Interviewer: The target is ParE, a plasmid stabilization system protein from an unclassified Bosea: MKVHWSSRALAEIDTIFAFVAAADRALAERLTFEIEARAAKMAEYPEMGRPGRVDGTREFVVTGTPYIIPYRVRDGRVEILAALHASREWPDHL

The starting nanobody, numbered sequentially along its chain like the target, is: QVQLVESGGGLVQTGGSLRLSCAASGRTSSIFAMGWFRQAPGKEREFVSSIGRLLGNTFYANSVKGRFTISRDNAKNTVYLQMNSLKAEDTAVYYCAAAEPGSSDPYSPSAYDYWGQGTQVTVSS

Computed backbone of the complex, before any changes:
Amino acid sequence: MKVHWSSRALAEIDTIFAFVAAADRALAERLTFEIEARAAKMAEYPEMGRPGRVDGTREFVVTGTPYIIPYRVRDGRVEILAALHASREWPDHL
Amino acid sequence: QVQLVESGGGLVQTGGSLRLSCAASGRTSSIFAMGWFRQAPGKEREFVSSIGRLLGNTFYANSVKGRFTISRDNAKNTVYLQMNSLKAEDTAVYYCAAAEPGSSDPYSPSAYDYWGQGTQVTVSS
């Protein structure tokens, strides 16, 4: 199954990278590598993520970080919807 | 399950350029990253560069930043390493590597599950 990255998700990943890299560039690099690896895993096993906070979504936690990646399976693809901090207010819809 | 075939190595003078290619075949749908390591005689294999298949994030060893550029053609399951401003210390066998989802340090050889046979790059003065 293929992965589709929403424009929101890409912008949010860039923002997370910039924020983390200001303090620790190596950590920011490992974080984005991990996000990519987990998205690839969701494309193979789309039911591995937990039911999402936003109705109609699933999500996975980026291990060892407060970041969560909501996704859904639609049109035979895994759609990566956002990259959000667990403690922040989330949008009502994705 | 995945086969990697490097090409583009050769002999070049200091300050010259080479472009390496690595084509993946087999079960390539499971690969999320491809990259390059190199090994000079008597040294350990060292990271050069890698690129993510999905996001296109790039990673470079400090010794090659600004001189080497990694790129990809996902339709051909191929990655390229453009090597400019070559130095004698770049002389090595260059190995293509590919990663399945798993442990997640792009700089570590242990992150990469598949390896090519290598292509020799020799930089002479």

How does it sit?

Designer: Every structure and outcome here is computed, and none is measured. The nanobody lies mainly along a target helix. Its CDR1 residues Phe32 and Ala33 rest on target Phe33. In CDR2, Leu54 and Leu55 pack against target Trp5 and Glu36, and their backbones hydrogen-bond to that glutamate. CDR3 spans the helix from target Glu29 to Lys41.

Interviewer: Should Leu55Met, in the binder's CDR2, count as a predicted gain of binding?

Designer: No, it is modelled as neutral and is not kept. Methionine packs on target Trp5 and Glu36 as leucine does, and the backbone hydrogen bond remains. Either hydrophobic side chain seems to serve.

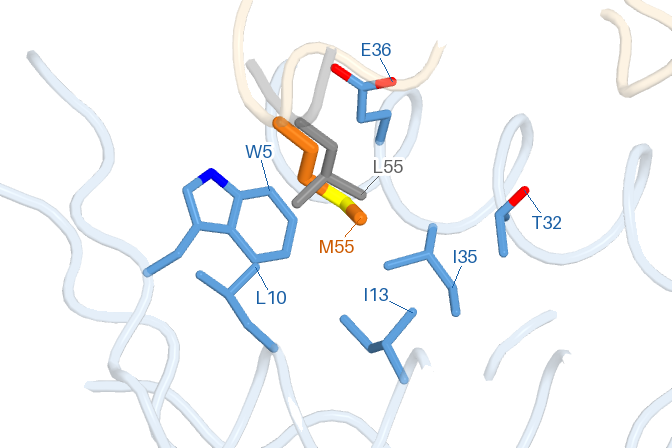
Leu55Met near target Trp5 and Glu36, with the old side chain gray, the new one orange and target residues blue. Only one of the repeated predictions is pictured each time, with dashes for its possible hydrogen bonds; some don't hold up in repeat predictions, and the text doesn't count them.

Interviewer: Does binding survive Leu55Pro and Phe59Gln in CDR2, with Tyr107Phe in CDR3?

Designer: No, it is predicted to weaken, with no reliable placement on the target. Proline lacks the backbone NH that could bond to target Glu36, glutamine gives up a ring lying on target Glu29 and Phe33, and phenylalanine lacks tyrosine's hydroxyl for bonding to Glu29. Any of these could matter.

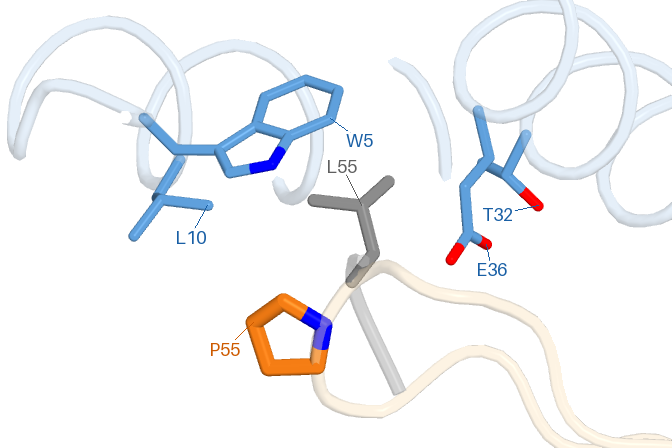
Leu55Pro laid onto the earlier design's pose, near target Trp5 and Glu36.

Interviewer: Does Gly52Ile, also in CDR2, sacrifice binding strength?

Designer: Yes, the predicted loss is large. Glycine only grazes target Glu36, and the isoleucine variant has no dependable pose. Branching so close to the backbone may suit this loop poorly, but there are no new contacts to check that against.

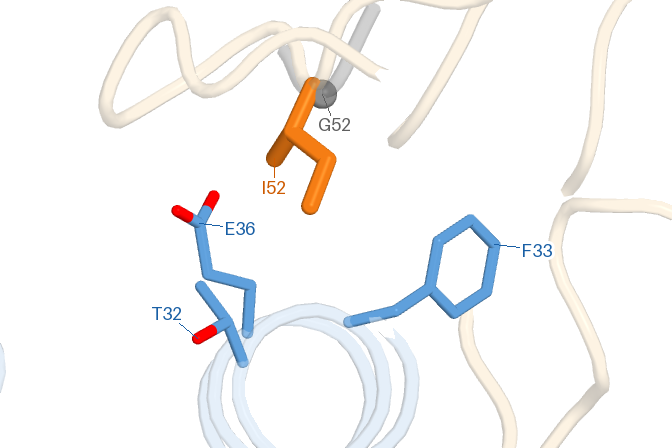
Gly52Ile beside target Thr32, Phe33 and Glu36.

Interviewer: Do Asn57Tyr, Phe59Gly and Tyr107Arg make a gain-of-binding variant?

Designer: Yes, the predicted gain is large, and this becomes the best design so far. Where asparagine hardly reaches the target, Tyr57 packs against target Ile13, Phe17 and Thr32 and hydrogen-bonds to Asp14, including its backbone. Tyrosine suits such a patch, offering a ring to bury and a polar tip. Arg107 replaces a hydrogen bond to target Glu29 with a salt bridge, while Gly59 gives up the old ring's packing.

Elsewhere, binder Thr58 gains a backbone hydrogen bond to target Arg25, Pro106 reaches Glu29 and Ala111 reaches Phe33, though Leu54 leaves target Val3. The changes arrive together, so they share the credit.

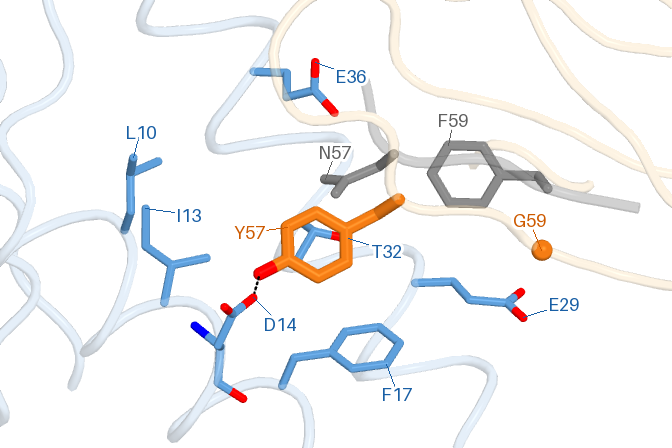
Asn57Tyr and Phe59Gly with target Ile13, Asp14, Phe17, Glu29 and Thr32.

Interviewer: Is binding intact after Gly52Ser, Leu54Phe and Thr58Ser in CDR2?

Designer: No, it is predicted to fall far below the best design so far. Ser52 adds a hydrogen bond to target Glu36, and Ser58 retains the backbone bond to Arg25. Phe54 stays on Glu36 but loses leucine's packing against target Trp5. That lost hydrophobic contact is a plausible cause, though this step does not isolate it.

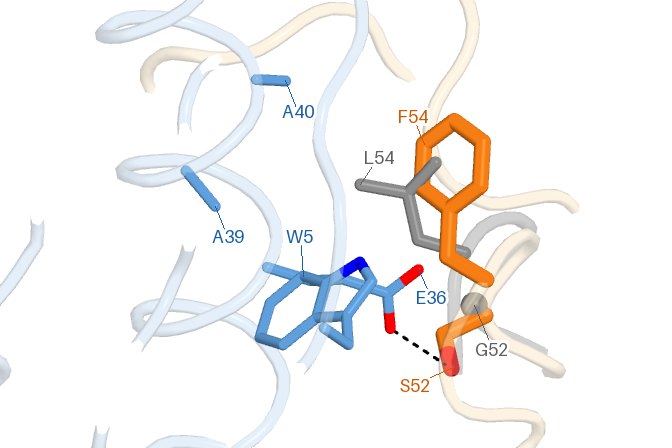
Leu54Phe and Gly52Ser near target Trp5, Glu36, Ala39 and Ala40.

Interviewer: Do the CDR3 changes Ser104Asn, Asp105Tyr and Pro106Asp cost strength?

Designer: Yes, a great deal in the prediction, and the complex has no trustworthy pose. The original stretch lies against target Glu29, Arg30, Phe33 and Glu34. Replacing proline may loosen the loop, and it would put a negative charge near Glu29, but both explanations are inferences.

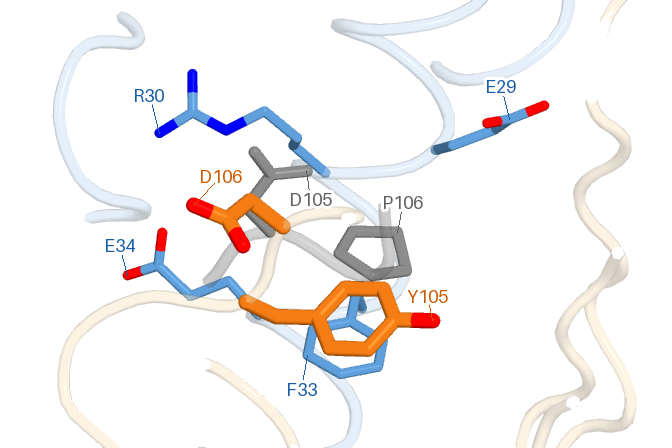
Asp105Tyr and Pro106Asp laid onto the earlier design's pose, near target Glu29, Arg30, Phe33 and Glu34.

Interviewer: Should Arg53Leu in CDR2 be considered a gain?

Designer: Yes, predicted binding improves, and it joins the best design so far. Arg53 has only a glancing contact with target Glu36 by this point, whereas Leu53 hydrogen-bonds to it through the backbone. Leucine adds no packing of its own, so it may help by settling the loop.

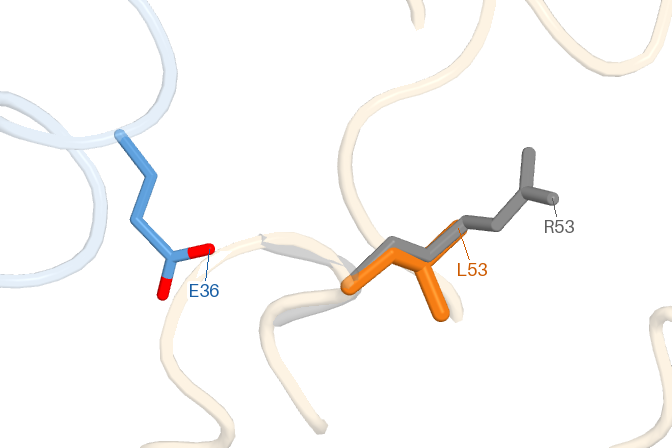
Arg53Leu beside target Glu36.

Interviewer: Does binding survive Phe32Ile in CDR1, together with Gly59Phe and Pro106Arg?

Designer: No, the modelled binding weakens. Ile32 keeps target Glu36 and Ala37 but loses the ring-to-ring contact with target Phe33. Phe59 regains its packing on Glu29 and Phe33, and Arg106 trades proline's contacts with Glu29 and Arg30 for a salt bridge to Glu36. Meanwhile binder Ala33 leaves target Phe33, Pro101 leaves Lys41, and Leu53 loses its backbone bond. The new contacts apparently do not make up for the losses.

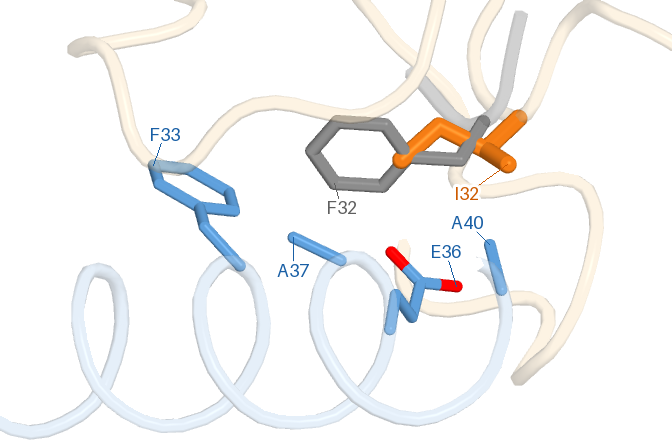
Phe32Ile near target Phe33, Glu36 and Ala37.

Interviewer: Is any strength sacrificed by Gly59Ile alone?

Designer: Yes, predicted binding is weaker. Isoleucine packs on target Glu29, which glycine scarcely touches, but binder Tyr57 loses its hydrogen bond to the backbone of target Asp14. A side chain at 59 may nudge the neighbouring tyrosine out of its preferred position.

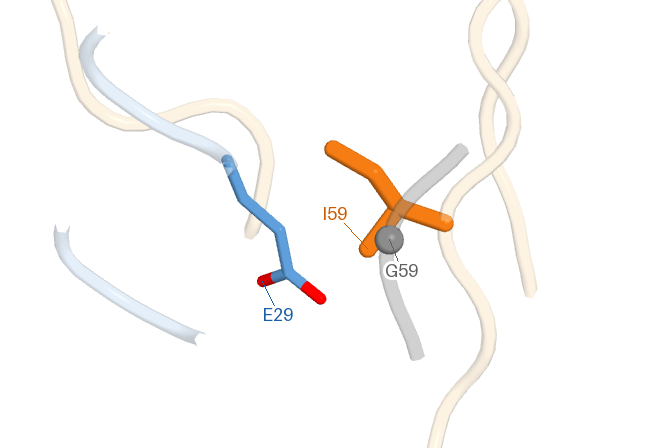
Gly59Ile beside target Glu29.

Interviewer: Do Leu53Glu, Pro101Trp and Ser104Asn gain binding?

Designer: No, they are expected to lose it. Glu53 keeps the backbone bond to target Glu36, though it brings a like charge nearby. In CDR3, proline's packing on target Ala40 and Lys41 dwindles to tryptophan brushing Lys41, and serine's packing on Glu34 gives way to faint contacts from asparagine. Which change matters most is unresolved.

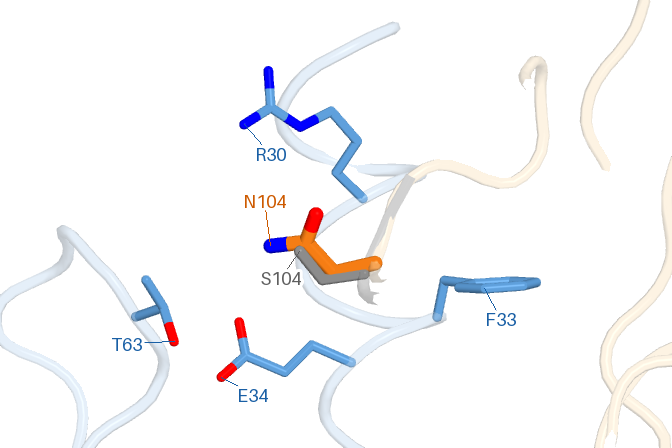
Ser104Asn near target Arg30, Phe33, Glu34 and Thr63.

Interviewer: Does binding come through Phe32Tyr, Tyr57Arg and Gly59Phe intact?

Designer: No, it is predicted to weaken sharply. Tyr32 keeps phenylalanine's contacts, and Phe59 again covers target Glu29 and Phe33. Arg57 forms a salt bridge with target Asp14 and still lies on Phe17 and Thr32, but it loses Ile13 and the bond to Asp14's backbone. Binder Leu55 also leaves Ile13, and Ala111 leaves target Phe33. Arginine may fill this patch less well than tyrosine, but the other changes could equally be responsible.

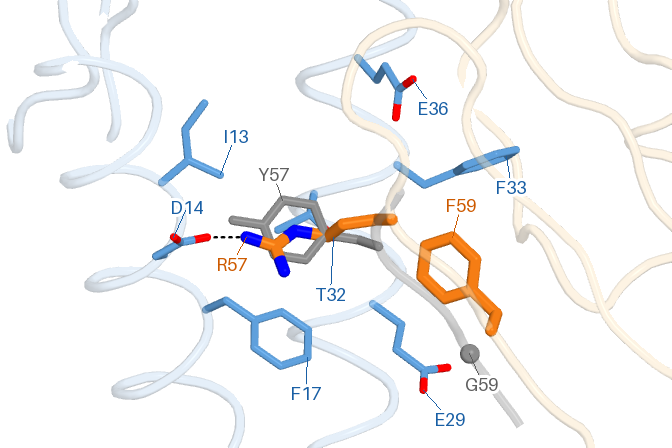
Tyr57Arg and Gly59Phe with target Ile13, Asp14, Phe17, Glu29 and Phe33.

Interviewer: Do Gly59Ala, Asp105Ala and Arg107Leu give up strength?

Designer: Yes, the computed loss is large. Ala59 picks up packing on target Glu29, but Ala105 no longer holds Arg30, and uncharged Leu107 cannot replace the salt bridge to Glu29. Neither CDR3 residue keeps a stable contact. Leu53's backbone bond and Ala111's packing go too. Stripping polar groups from a loop that faces charged residues probably contributes.

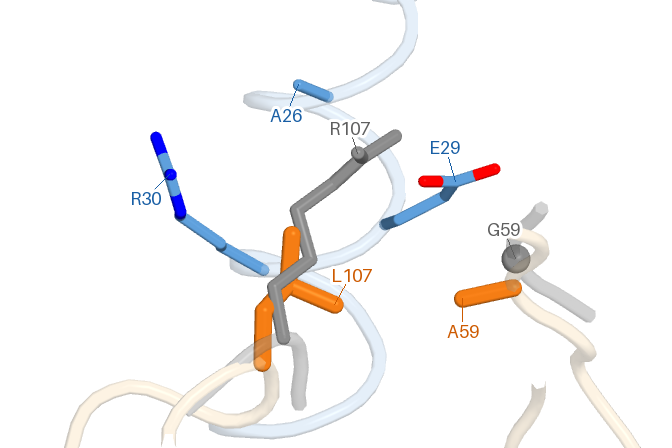
Arg107Leu and Gly59Ala near target Ala26, Glu29 and Arg30.

Interviewer: Is Asp105Glu a gain-of-binding variant?

Designer: No, predicted binding is about level, so aspartate stays. It packs on target Arg30, while the longer glutamate only skims Arg30 and Phe33. A close fit here seems not to be essential.

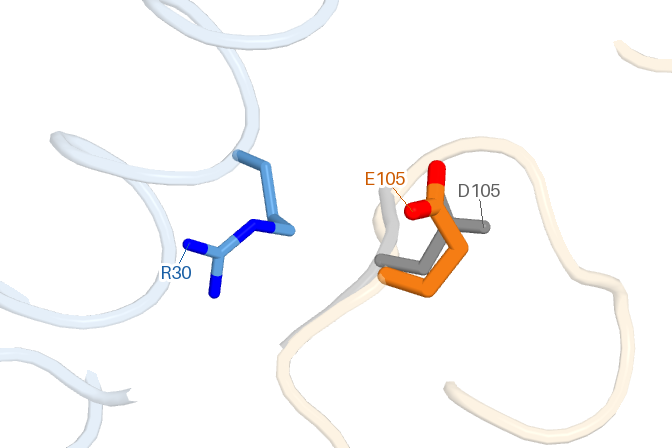
Asp105Glu beside target Arg30.

Interviewer: Does binding survive Phe32Tyr by itself?

Designer: No, the prediction is far worse. Both rings pack on target Phe33, Glu36 and Ala37, so the contacts do not explain it. Perhaps the hydroxyl is poorly accommodated. This change alone could account for the drop in the earlier step that included it, so that step says little against Arg57.

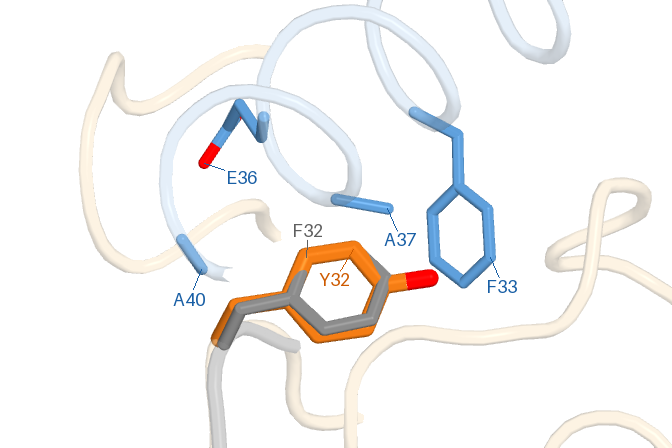
Phe32Tyr near target Phe33, Glu36 and Ala37.

Interviewer: Does Gly52Pro sacrifice strength?

Designer: Yes, the modelled loss is severe. Like glycine, proline makes only slight contact, here with target Phe33 and Glu36. Binder Leu53 loses its backbone bond to Glu36, and Ala111 comes off Phe33. Proline's constrained backbone may distort CDR2 while adding little packing.

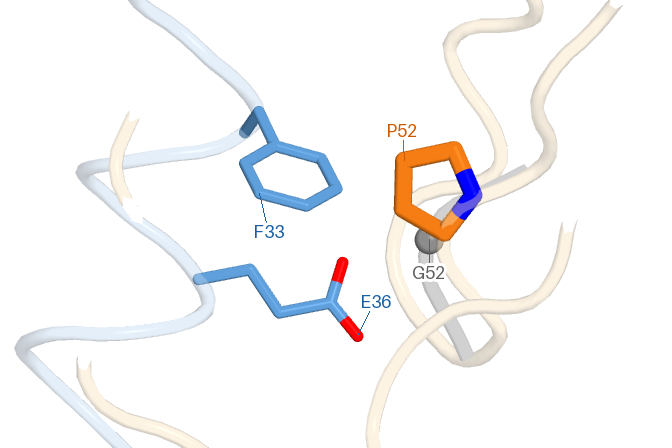
Gly52Pro beside target Phe33 and Glu36.

Interviewer: Should Gly52Leu, with Pro101Tyr and Ser103Thr in CDR3, be considered a gain?

Designer: Yes, predicted binding improves, and all three enter the best design so far. Leu52 packs against target Thr32, Phe33 and Glu36, where glycine offers almost nothing. Thr103 rests on target Ala37, whereas serine merely brushes Phe33. In exchange, Tyr101 gives up proline's packing on Ala40 and Lys41, and Leu55 leaves Ile13.

Position 52 evidently has room for a side chain. Leucine branches farther out than isoleucine, leaves the backbone freer than proline and is more hydrophobic than serine, which may explain its fit. Its contribution cannot be separated from its companions', however.

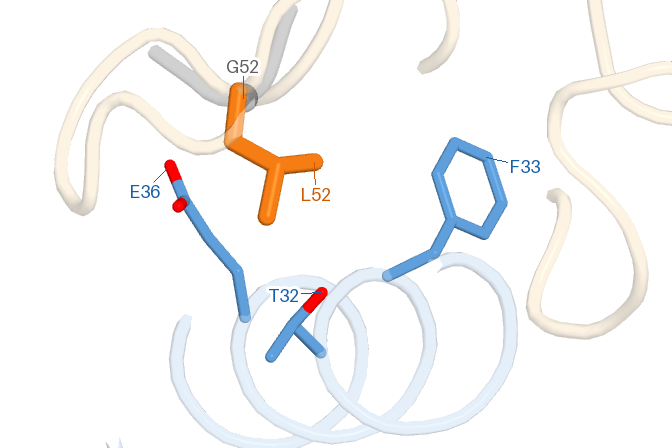
Gly52Leu with target Thr32, Phe33 and Glu36.

Interviewer: Does binding survive Asp105Asn?

Designer: Yes, it is predicted to stay about the same, and the change is not carried forward. Asparagine packs on target Arg30 as aspartate does, although binder Thr103 slips off Ala37. The negative charge at 105 appears dispensable.

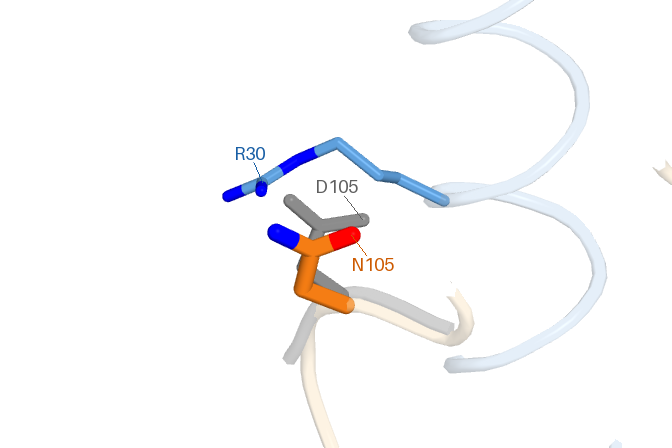
Asp105Asn beside target Arg30.

Interviewer: Which design comes out best overall?

Designer: The one carrying Gly52Leu, Arg53Leu, Asn57Tyr, Phe59Gly, Pro101Tyr, Ser103Thr and Tyr107Arg. It has a confidently modelled interface and is predicted to bind far better than the start.

Its sequence is: QVQLVESGGGLVQTGGSLRLSCAASGRTSSIFAMGWFRQAPGKEREFVSSILLLLGYTGYANSVKGRFTISRDNAKNTVYLQMNSLKAEDTAVYYCAAAEYGTSDPRSPSAYDYWGQGTQVTVSS

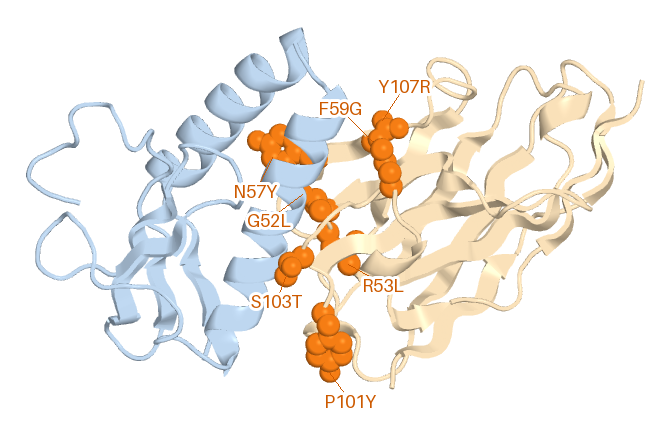
The whole final complex, with the target pale blue, the binder pale orange and side chains that differ from the start as orange spheres.

Interviewer: What does this target want from a binder?

Designer: The predictions favor nonpolar packing around target Phe33, supplied by binder Phe32, Ala33, Leu52, Ala99, Pro106 and Ala111. They favor leucine at 54 and leucine or methionine at 55, covering target Trp5 while their backbones bond to Glu36, with leucine preferred to arginine at 53. The best design also sets Tyr57 against target Ile13, Asp14 and Phe17, leaves glycine at 59 and pairs Arg107 with Glu29, though these arrive as a group. Position 105 accepts aspartate, glutamate or asparagine.

The clearest things to avoid are tyrosine at 32, isoleucine or proline at 52, and isoleucine at 59. Combinations that replace Leu54, Pro106 or Arg107 also fare poorly. An added contact or salt bridge is no guarantee of a predicted gain, especially when the surrounding packing and backbone hydrogen bonds are lost.